# Designing a nanobody against an EF-hand domain-containing protein

The target is an EF-hand domain-containing protein, or possibly one domain of it. Its site is mostly helical and mixes hydrophobic side chains with acidic ones. The binder is a 122-residue nanobody with binding loops CDR1, CDR2 and CDR3.

Target sequence: MIKGRLKNGFDIILQDEAVDDFEVFEALCDLEGDDADMKQILFIYRRLLGKEQYEALKAYLTEKDGRISLTEMMEILEEILGMSNETKNS

Starting nanobody: QVQLVESGGGLVQAGASLRLSCAASGSGFGYLQSVIGWYRQAPGKQRELVAAIKGLLGFINYADSVKGRFTISRDRAKNMVYLQMNSLKPEDTAVYYCNFRYKVGLPETNSWGQGTQVTVSS

Numbering runs sequentially along each chain and follows no antibody scheme. All structures and outcomes here are model predictions, untested by experiment. Each variant is compared with the reference, the best design so far, and its swaps carry forward only if it becomes the new reference.

## CDR1 and CDR2 around target Glu32 and Glu78

Binder Tyr31 packs against target Glu78 and hydrogen-bonds to it through the backbone, while binder Phe59 grazes target Glu32. What do Tyr31→Arg and Phe59→Tyr do together?

Result: The pair is predicted to be very harmful. No reliable pose emerges, and neither swap can be blamed individually.

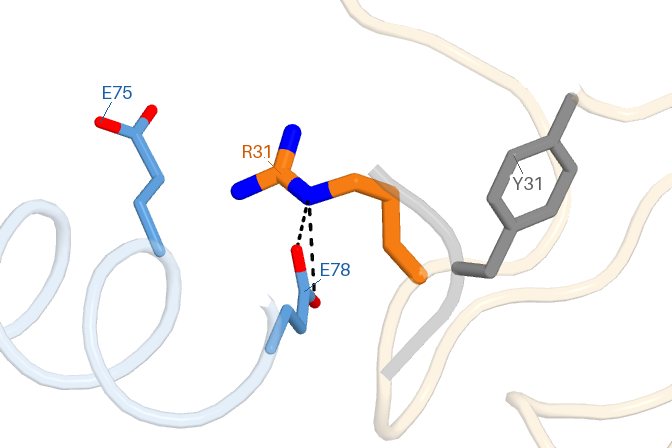
Tyr31→Arg near target Glu75 and Glu78, with the old side chain gray, the new one orange and target residues blue, as in all close-ups. Throughout, dashed lines are the polar contacts of just the one model drawn; the text follows the consensus of the predictions, so the two can differ.

Binder Gln33 lies against target Leu31, Met38 and Met74, hydrogen-bonding to the backbone of target Leu31 and, through its own backbone, to target Glu32. How does Gln33→Leu fare?

Result: It is predicted to be helpful, and this variant becomes the reference. Leucine gives up the side-chain hydrogen bond but keeps the rest, probably suiting these greasy neighbors better than a polar amide.

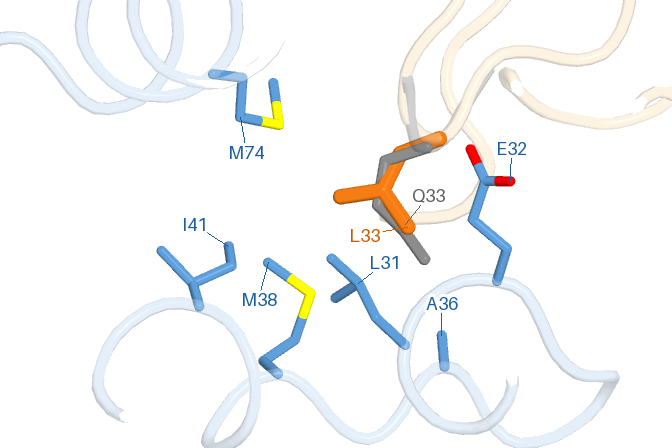
Gln33→Leu among target Leu31, Met38 and Met74.

Binder Leu56 touches target Glu78, Leu81 and Thr87, and its backbone bonds to target Glu32. What follows from Leu56→His?

Result: A very harmful effect is predicted. Histidine keeps the backbone bond and the target Leu81 contact, but trades its other packing for a hydrogen bond to target Asn85. Binder Leu32 also loses its packing on target Glu78, and new polar contacts apparently cannot compensate.

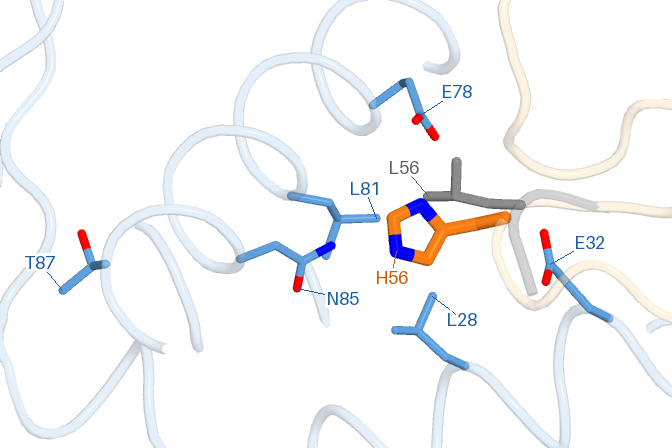
Leu56→His beside target Leu81 and Asn85.

## The three loops across the helical face

Binder Leu106, in CDR3, rests on target Met74. What does Leu106→Ala change?

Result: The swap is predicted to be harmless but no improvement, so leucine stays. Alanine makes no lasting contact, suggesting that this packing contributes little.

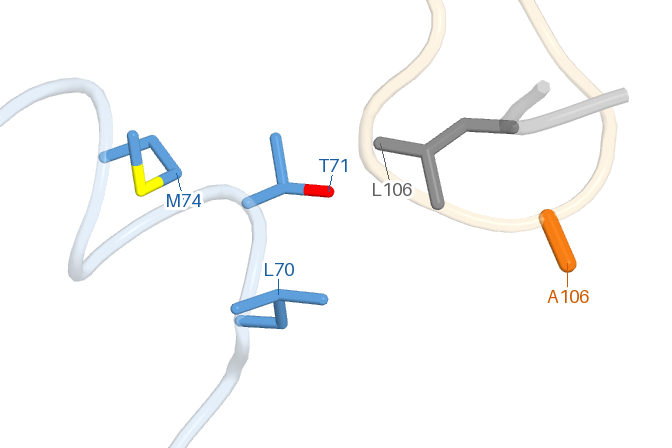
Leu106→Ala near target Met74.

Binder Leu57 covers target Leu28 and Cys29, with backbone bonds to target Glu32 and Ser90. What about Leu57→Ser?

Result: Serine is predicted to be very harmful. The complex has no dependable pose, perhaps because a small polar residue cannot cover this hydrophobic patch.

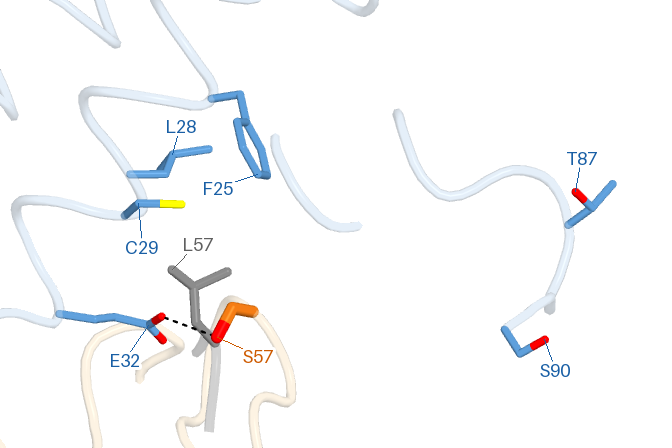
Leu57→Ser near target Leu28 and Cys29.

Binder Leu33 sits among target Leu31, Met38 and Met74, its backbone bonded to target Glu32. How does Leu33→Phe compare?

Result: This swap is predicted to be very harmful. The pose is too uncertain to read, though the rigid ring may fit poorly.

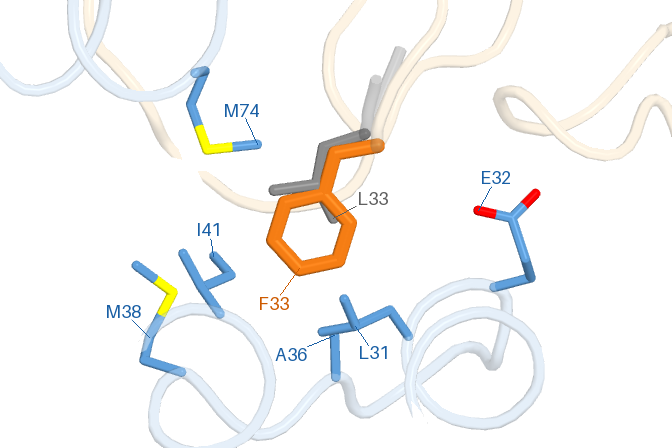
Leu33→Phe among target Leu31, Met38 and Met74.

Binder Gly28 skims target Glu75, and binder Pro107 has no stable target contact. What comes of Gly28→Ser with Pro107→Leu?

Result: Together they are predicted to be helpful, giving a new reference. Binder Ser28 still only skims the target, while Leu107 packs on target Leu70 and Thr71, and binder Val104 gains target Leu70 and Met74. Binder Leu33 loses target Met74, and binder Lys103 loses its hydrogen bonds. The added CDR3 packing is a plausible cause, but neither swap is tried alone.

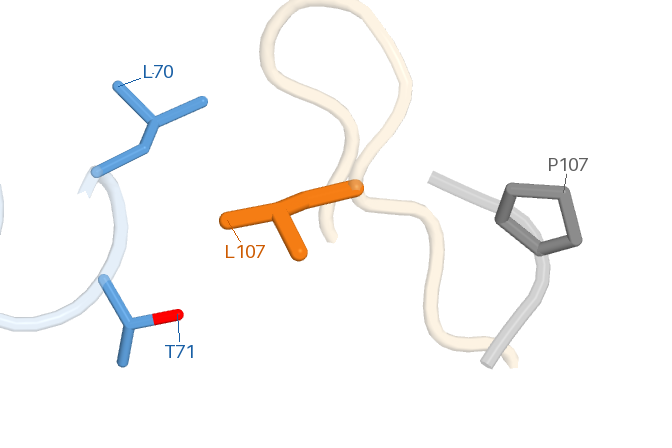
Pro107→Leu beside target Leu70 and Thr71, with the old binder laid onto the new pose.

## CDR1 between target Glu32 and Glu78

Binder Gly30 only brushes target Glu78. What is the effect of Gly30→Tyr?

Result: It is predicted to be harmful. Tyrosine makes the same faint contact, so the contacts offer no explanation.

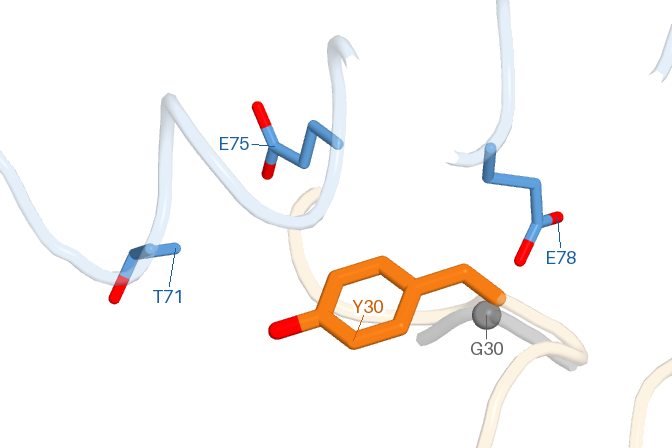
Gly30→Tyr near target Glu75 and Glu78.

Binder Leu32 nestles among target Glu32, Met74, Leu77, Glu78 and Leu81, with a backbone bond to Glu78. How does its isomer do in Leu32→Ile?

Result: Isoleucine is predicted to be very harmful. It loses the backbone bond and the packing on target Glu32 and Leu81. Branching next to the backbone probably gives it the wrong shape.

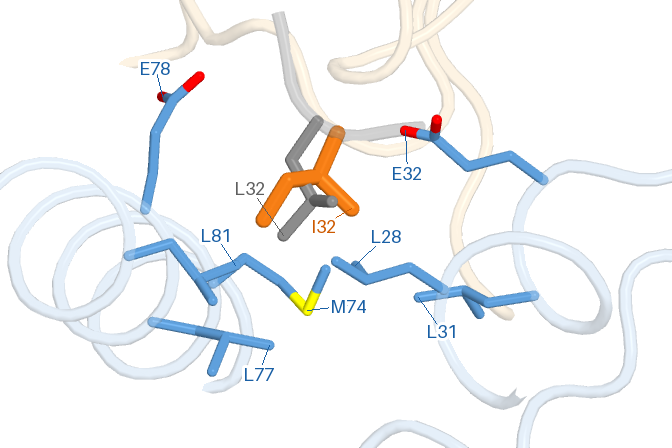
Leu32→Ile among target Met74, Leu77, Glu78 and Leu81.

Binder Leu33 now packs on target Leu31, Glu32 and Met38, still bonded through its backbone to Glu32. What does Leu33→Phe do in this setting?

Result: Again the swap is predicted to be very harmful. The ring reaches target Ile41 and Met74, but the backbone bond disappears and binder Leu32 slips off target Met74 and Glu78. The extra bulk seems to displace the loop.

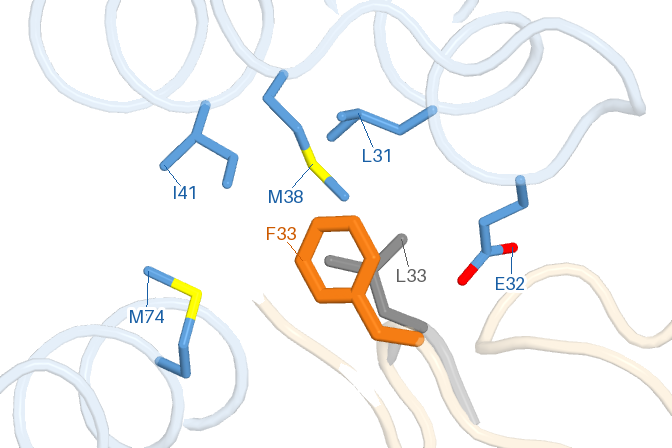
Leu33→Phe among target Leu31, Met38, Ile41 and Met74.

With binder Gly30 just touching target Glu78, what does Gly30→Asp bring?

Result: A harmful effect is predicted. Aspartate puts negative charge near target Glu75 and Glu78, and binder Leu32 loses target Leu81. Repulsion may add to a more general cost of replacing this glycine.

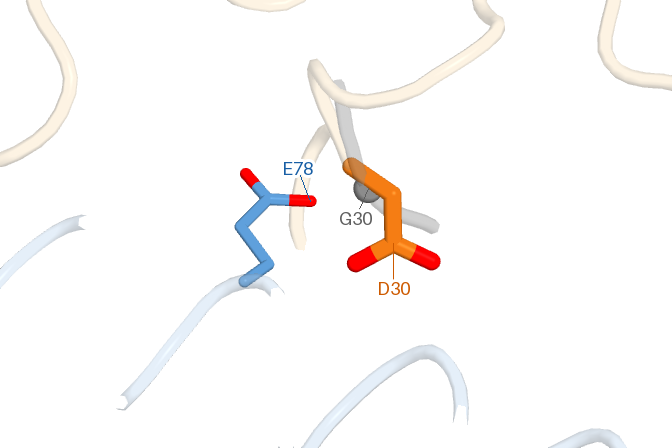
Gly30→Asp near target Glu78.

Binder Leu32 spans target Glu32, Met74, Leu77, Glu78 and Leu81. How does Leu32→Phe turn out?

Result: Phenylalanine is predicted to be very harmful. It keeps the backbone bond and gains target Leu28 and Leu31, but leaves target Met74. Binder Tyr31 and Leu33 both lose packing, suggesting that the ring unseats its neighbors.

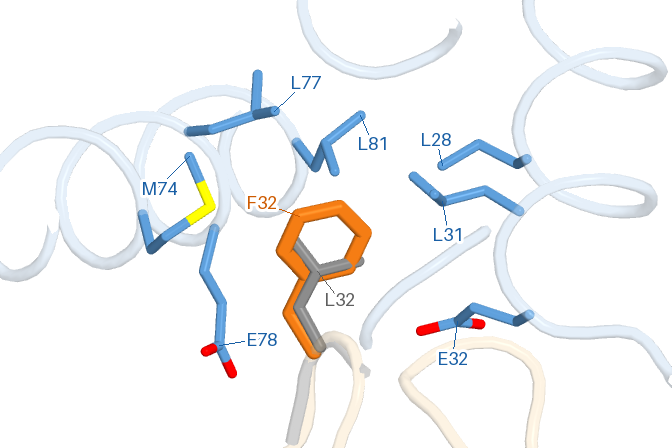
Leu32→Phe among target Leu28, Leu31, Leu77 and Leu81.

Binder Leu33 contacts target Leu31, Glu32 and Met38. What happens with Leu33→Gly?

Result: Removing the side chain is predicted to be harmful. Glycine only grazes target Glu32, and binder Tyr31 and Leu32 lose packing too. Leucine probably both fills this space and steadies the loop.

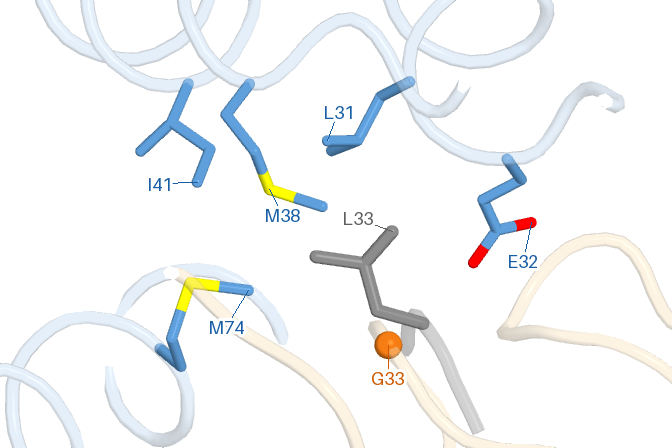
Leu33→Gly near target Leu31, Glu32 and Met38.

## The CDR1 and CDR2 flanks

Binder Tyr31 lies on target Glu78, and binder Gly55 skims target Glu32. What do Tyr31→Arg and Gly55→Tyr yield?

Result: The combination is predicted to be very harmful. Arginine forms no salt bridge with target Glu75 or Glu78, and the new tyrosine hardly meets the target. Binder Leu32 and Leu33 lose their hold on target Glu32. Either swap could be responsible.

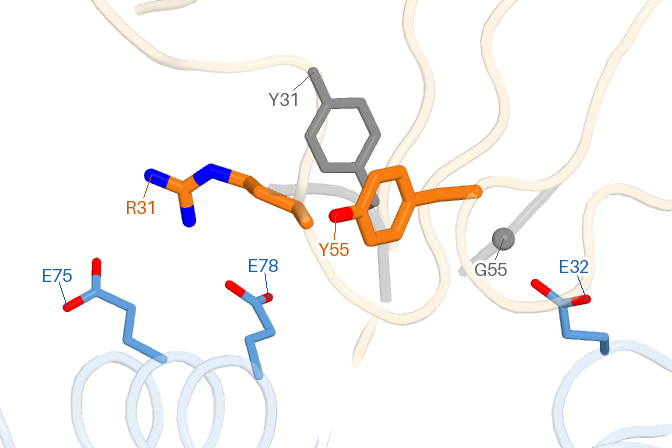
Tyr31→Arg and Gly55→Tyr near target Glu32, Glu75 and Glu78.

Binder Tyr31 both packs on target Glu78 and bonds to it through the backbone. What about Tyr31→Gly alone?

Result: Glycine is predicted to be harmful. The bond survives, but neither this position nor binder Leu32 still packs on target Glu78, so the ring probably helps seat the loop.

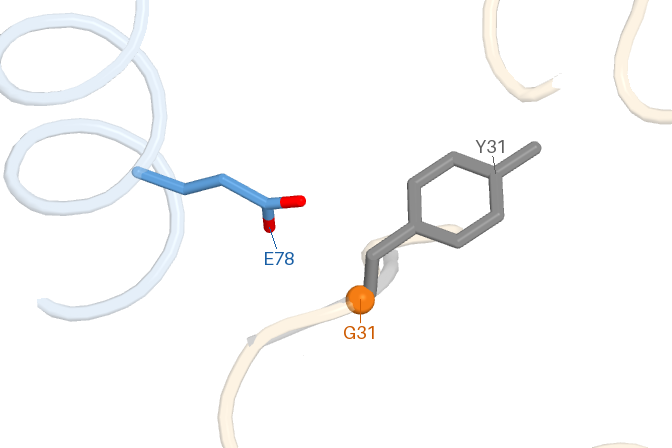
Tyr31→Gly beside target Glu78.

Binder Leu56 now rests on target Leu81, with its backbone bond to target Glu32. How does Leu56→Arg perform?

Result: It is predicted to be harmful. Arginine keeps those contacts and adds a salt bridge to target Glu78 and a hydrogen bond to the Leu81 backbone. As with histidine, however, binder Leu32 stops packing on target Glu78, which may outweigh the gains.

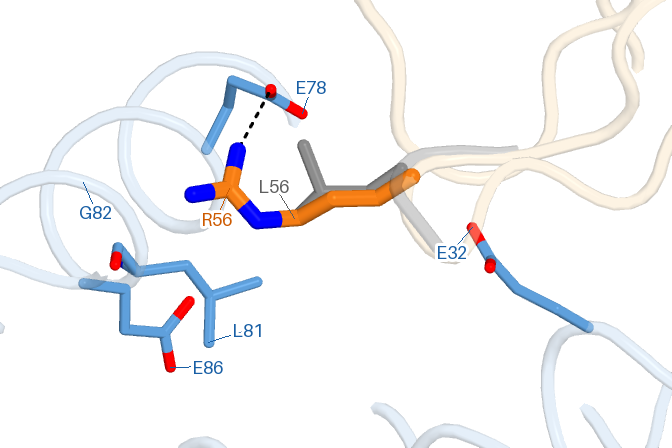
Leu56→Arg beside target Glu78 and Leu81.

Binder Leu57 lies over target Leu28 and Cys29 and bonds through its backbone to target Glu32. What does Leu57→Phe do?

Result: The swap is predicted to be harmful. The ring adds target Phe25, but the backbone bond is lost. Taken with serine, this suggests a need for a medium-sized hydrophobic residue.

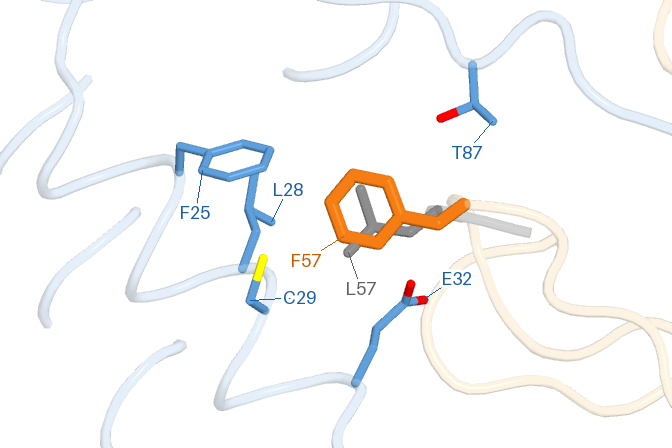
Leu57→Phe beside target Phe25, Leu28 and Cys29.

## Along the helix from target Leu70 to Glu78

Binder Gly105 makes no lasting contact with the target. What follows from Gly105→Tyr?

Result: Tyrosine is predicted to be helpful, and the variant becomes the reference. Its ring packs on target Leu70, probably burying enough hydrophobic surface to offset binder Leu32 losing target Leu81.

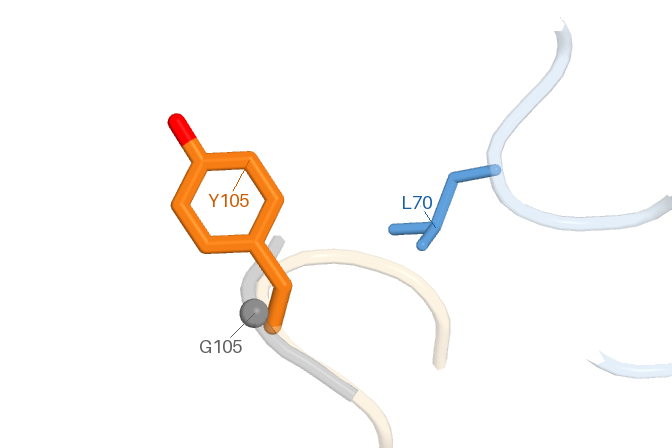
Gly105→Tyr beside target Leu70.

Binder Gly30 still brushes target Glu78. How does Gly30→Tyr fare against this reference?

Result: It is predicted to be harmful, although tyrosine now packs on target Glu75 and hydrogen-bonds to it. Every replacement tried here does worse, so the loop may need glycine's backbone freedom.

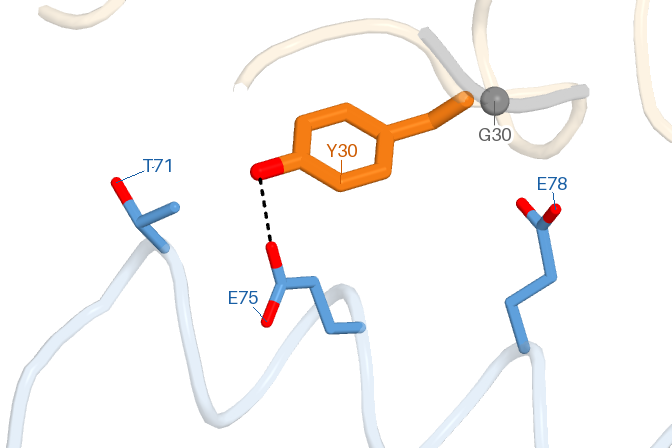
Gly30→Tyr near target Glu75 and Glu78.

## What this target wants

The best design carries Gly28→Ser, Gln33→Leu, Gly105→Tyr and Pro107→Leu. It is predicted to be far better than the start, and its interface is modelled with confidence.

Final nanobody: QVQLVESGGGLVQAGASLRLSCAASGSSFGYLLSVIGWYRQAPGKQRELVAAIKGLLGFINYADSVKGRFTISRDRAKNMVYLQMNSLKPEDTAVYYCNFRYKVYLLETNSWGQGTQVTVSS

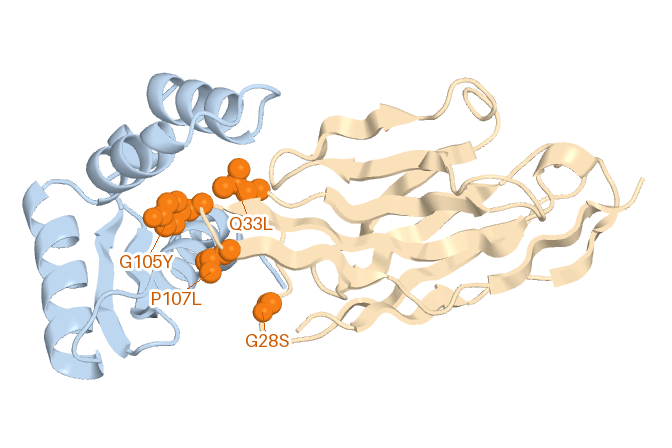
The final complex, with the target pale blue, the binder pale orange and side chains that differ from the start as orange spheres.

The predictions favor an interface built on binder leucines: Leu32 against target Met74 and Leu77, Leu33 against target Leu31 and Met38, Leu56 against target Leu81, and Leu57 against target Leu28 and Cys29. The binder's backbone hydrogen-bonds to target Glu78 from positions 31 and 32, and to target Glu32 from 33, 56 and 57. Binder Lys54 forms a salt bridge with target Asp34, though no variant tests it.

They also favor the binder's tyrosine at 31, glycine at 30, and hydrophobic cover for target Leu70 from binder Val104, Tyr105 and Leu107, while the leucine at 106 appears dispensable.

They disfavor aromatic rings at binder positions 32, 33 and 57, isoleucine at 32, tiny side chains at 31, 33 and 57, histidine or arginine at 56, and an acid at 30. Despite the site's acidity, none of the variants that add arginine improves the prediction, and a new contact seems to be worth little if it disturbs the leucines' fit or the backbone bonds.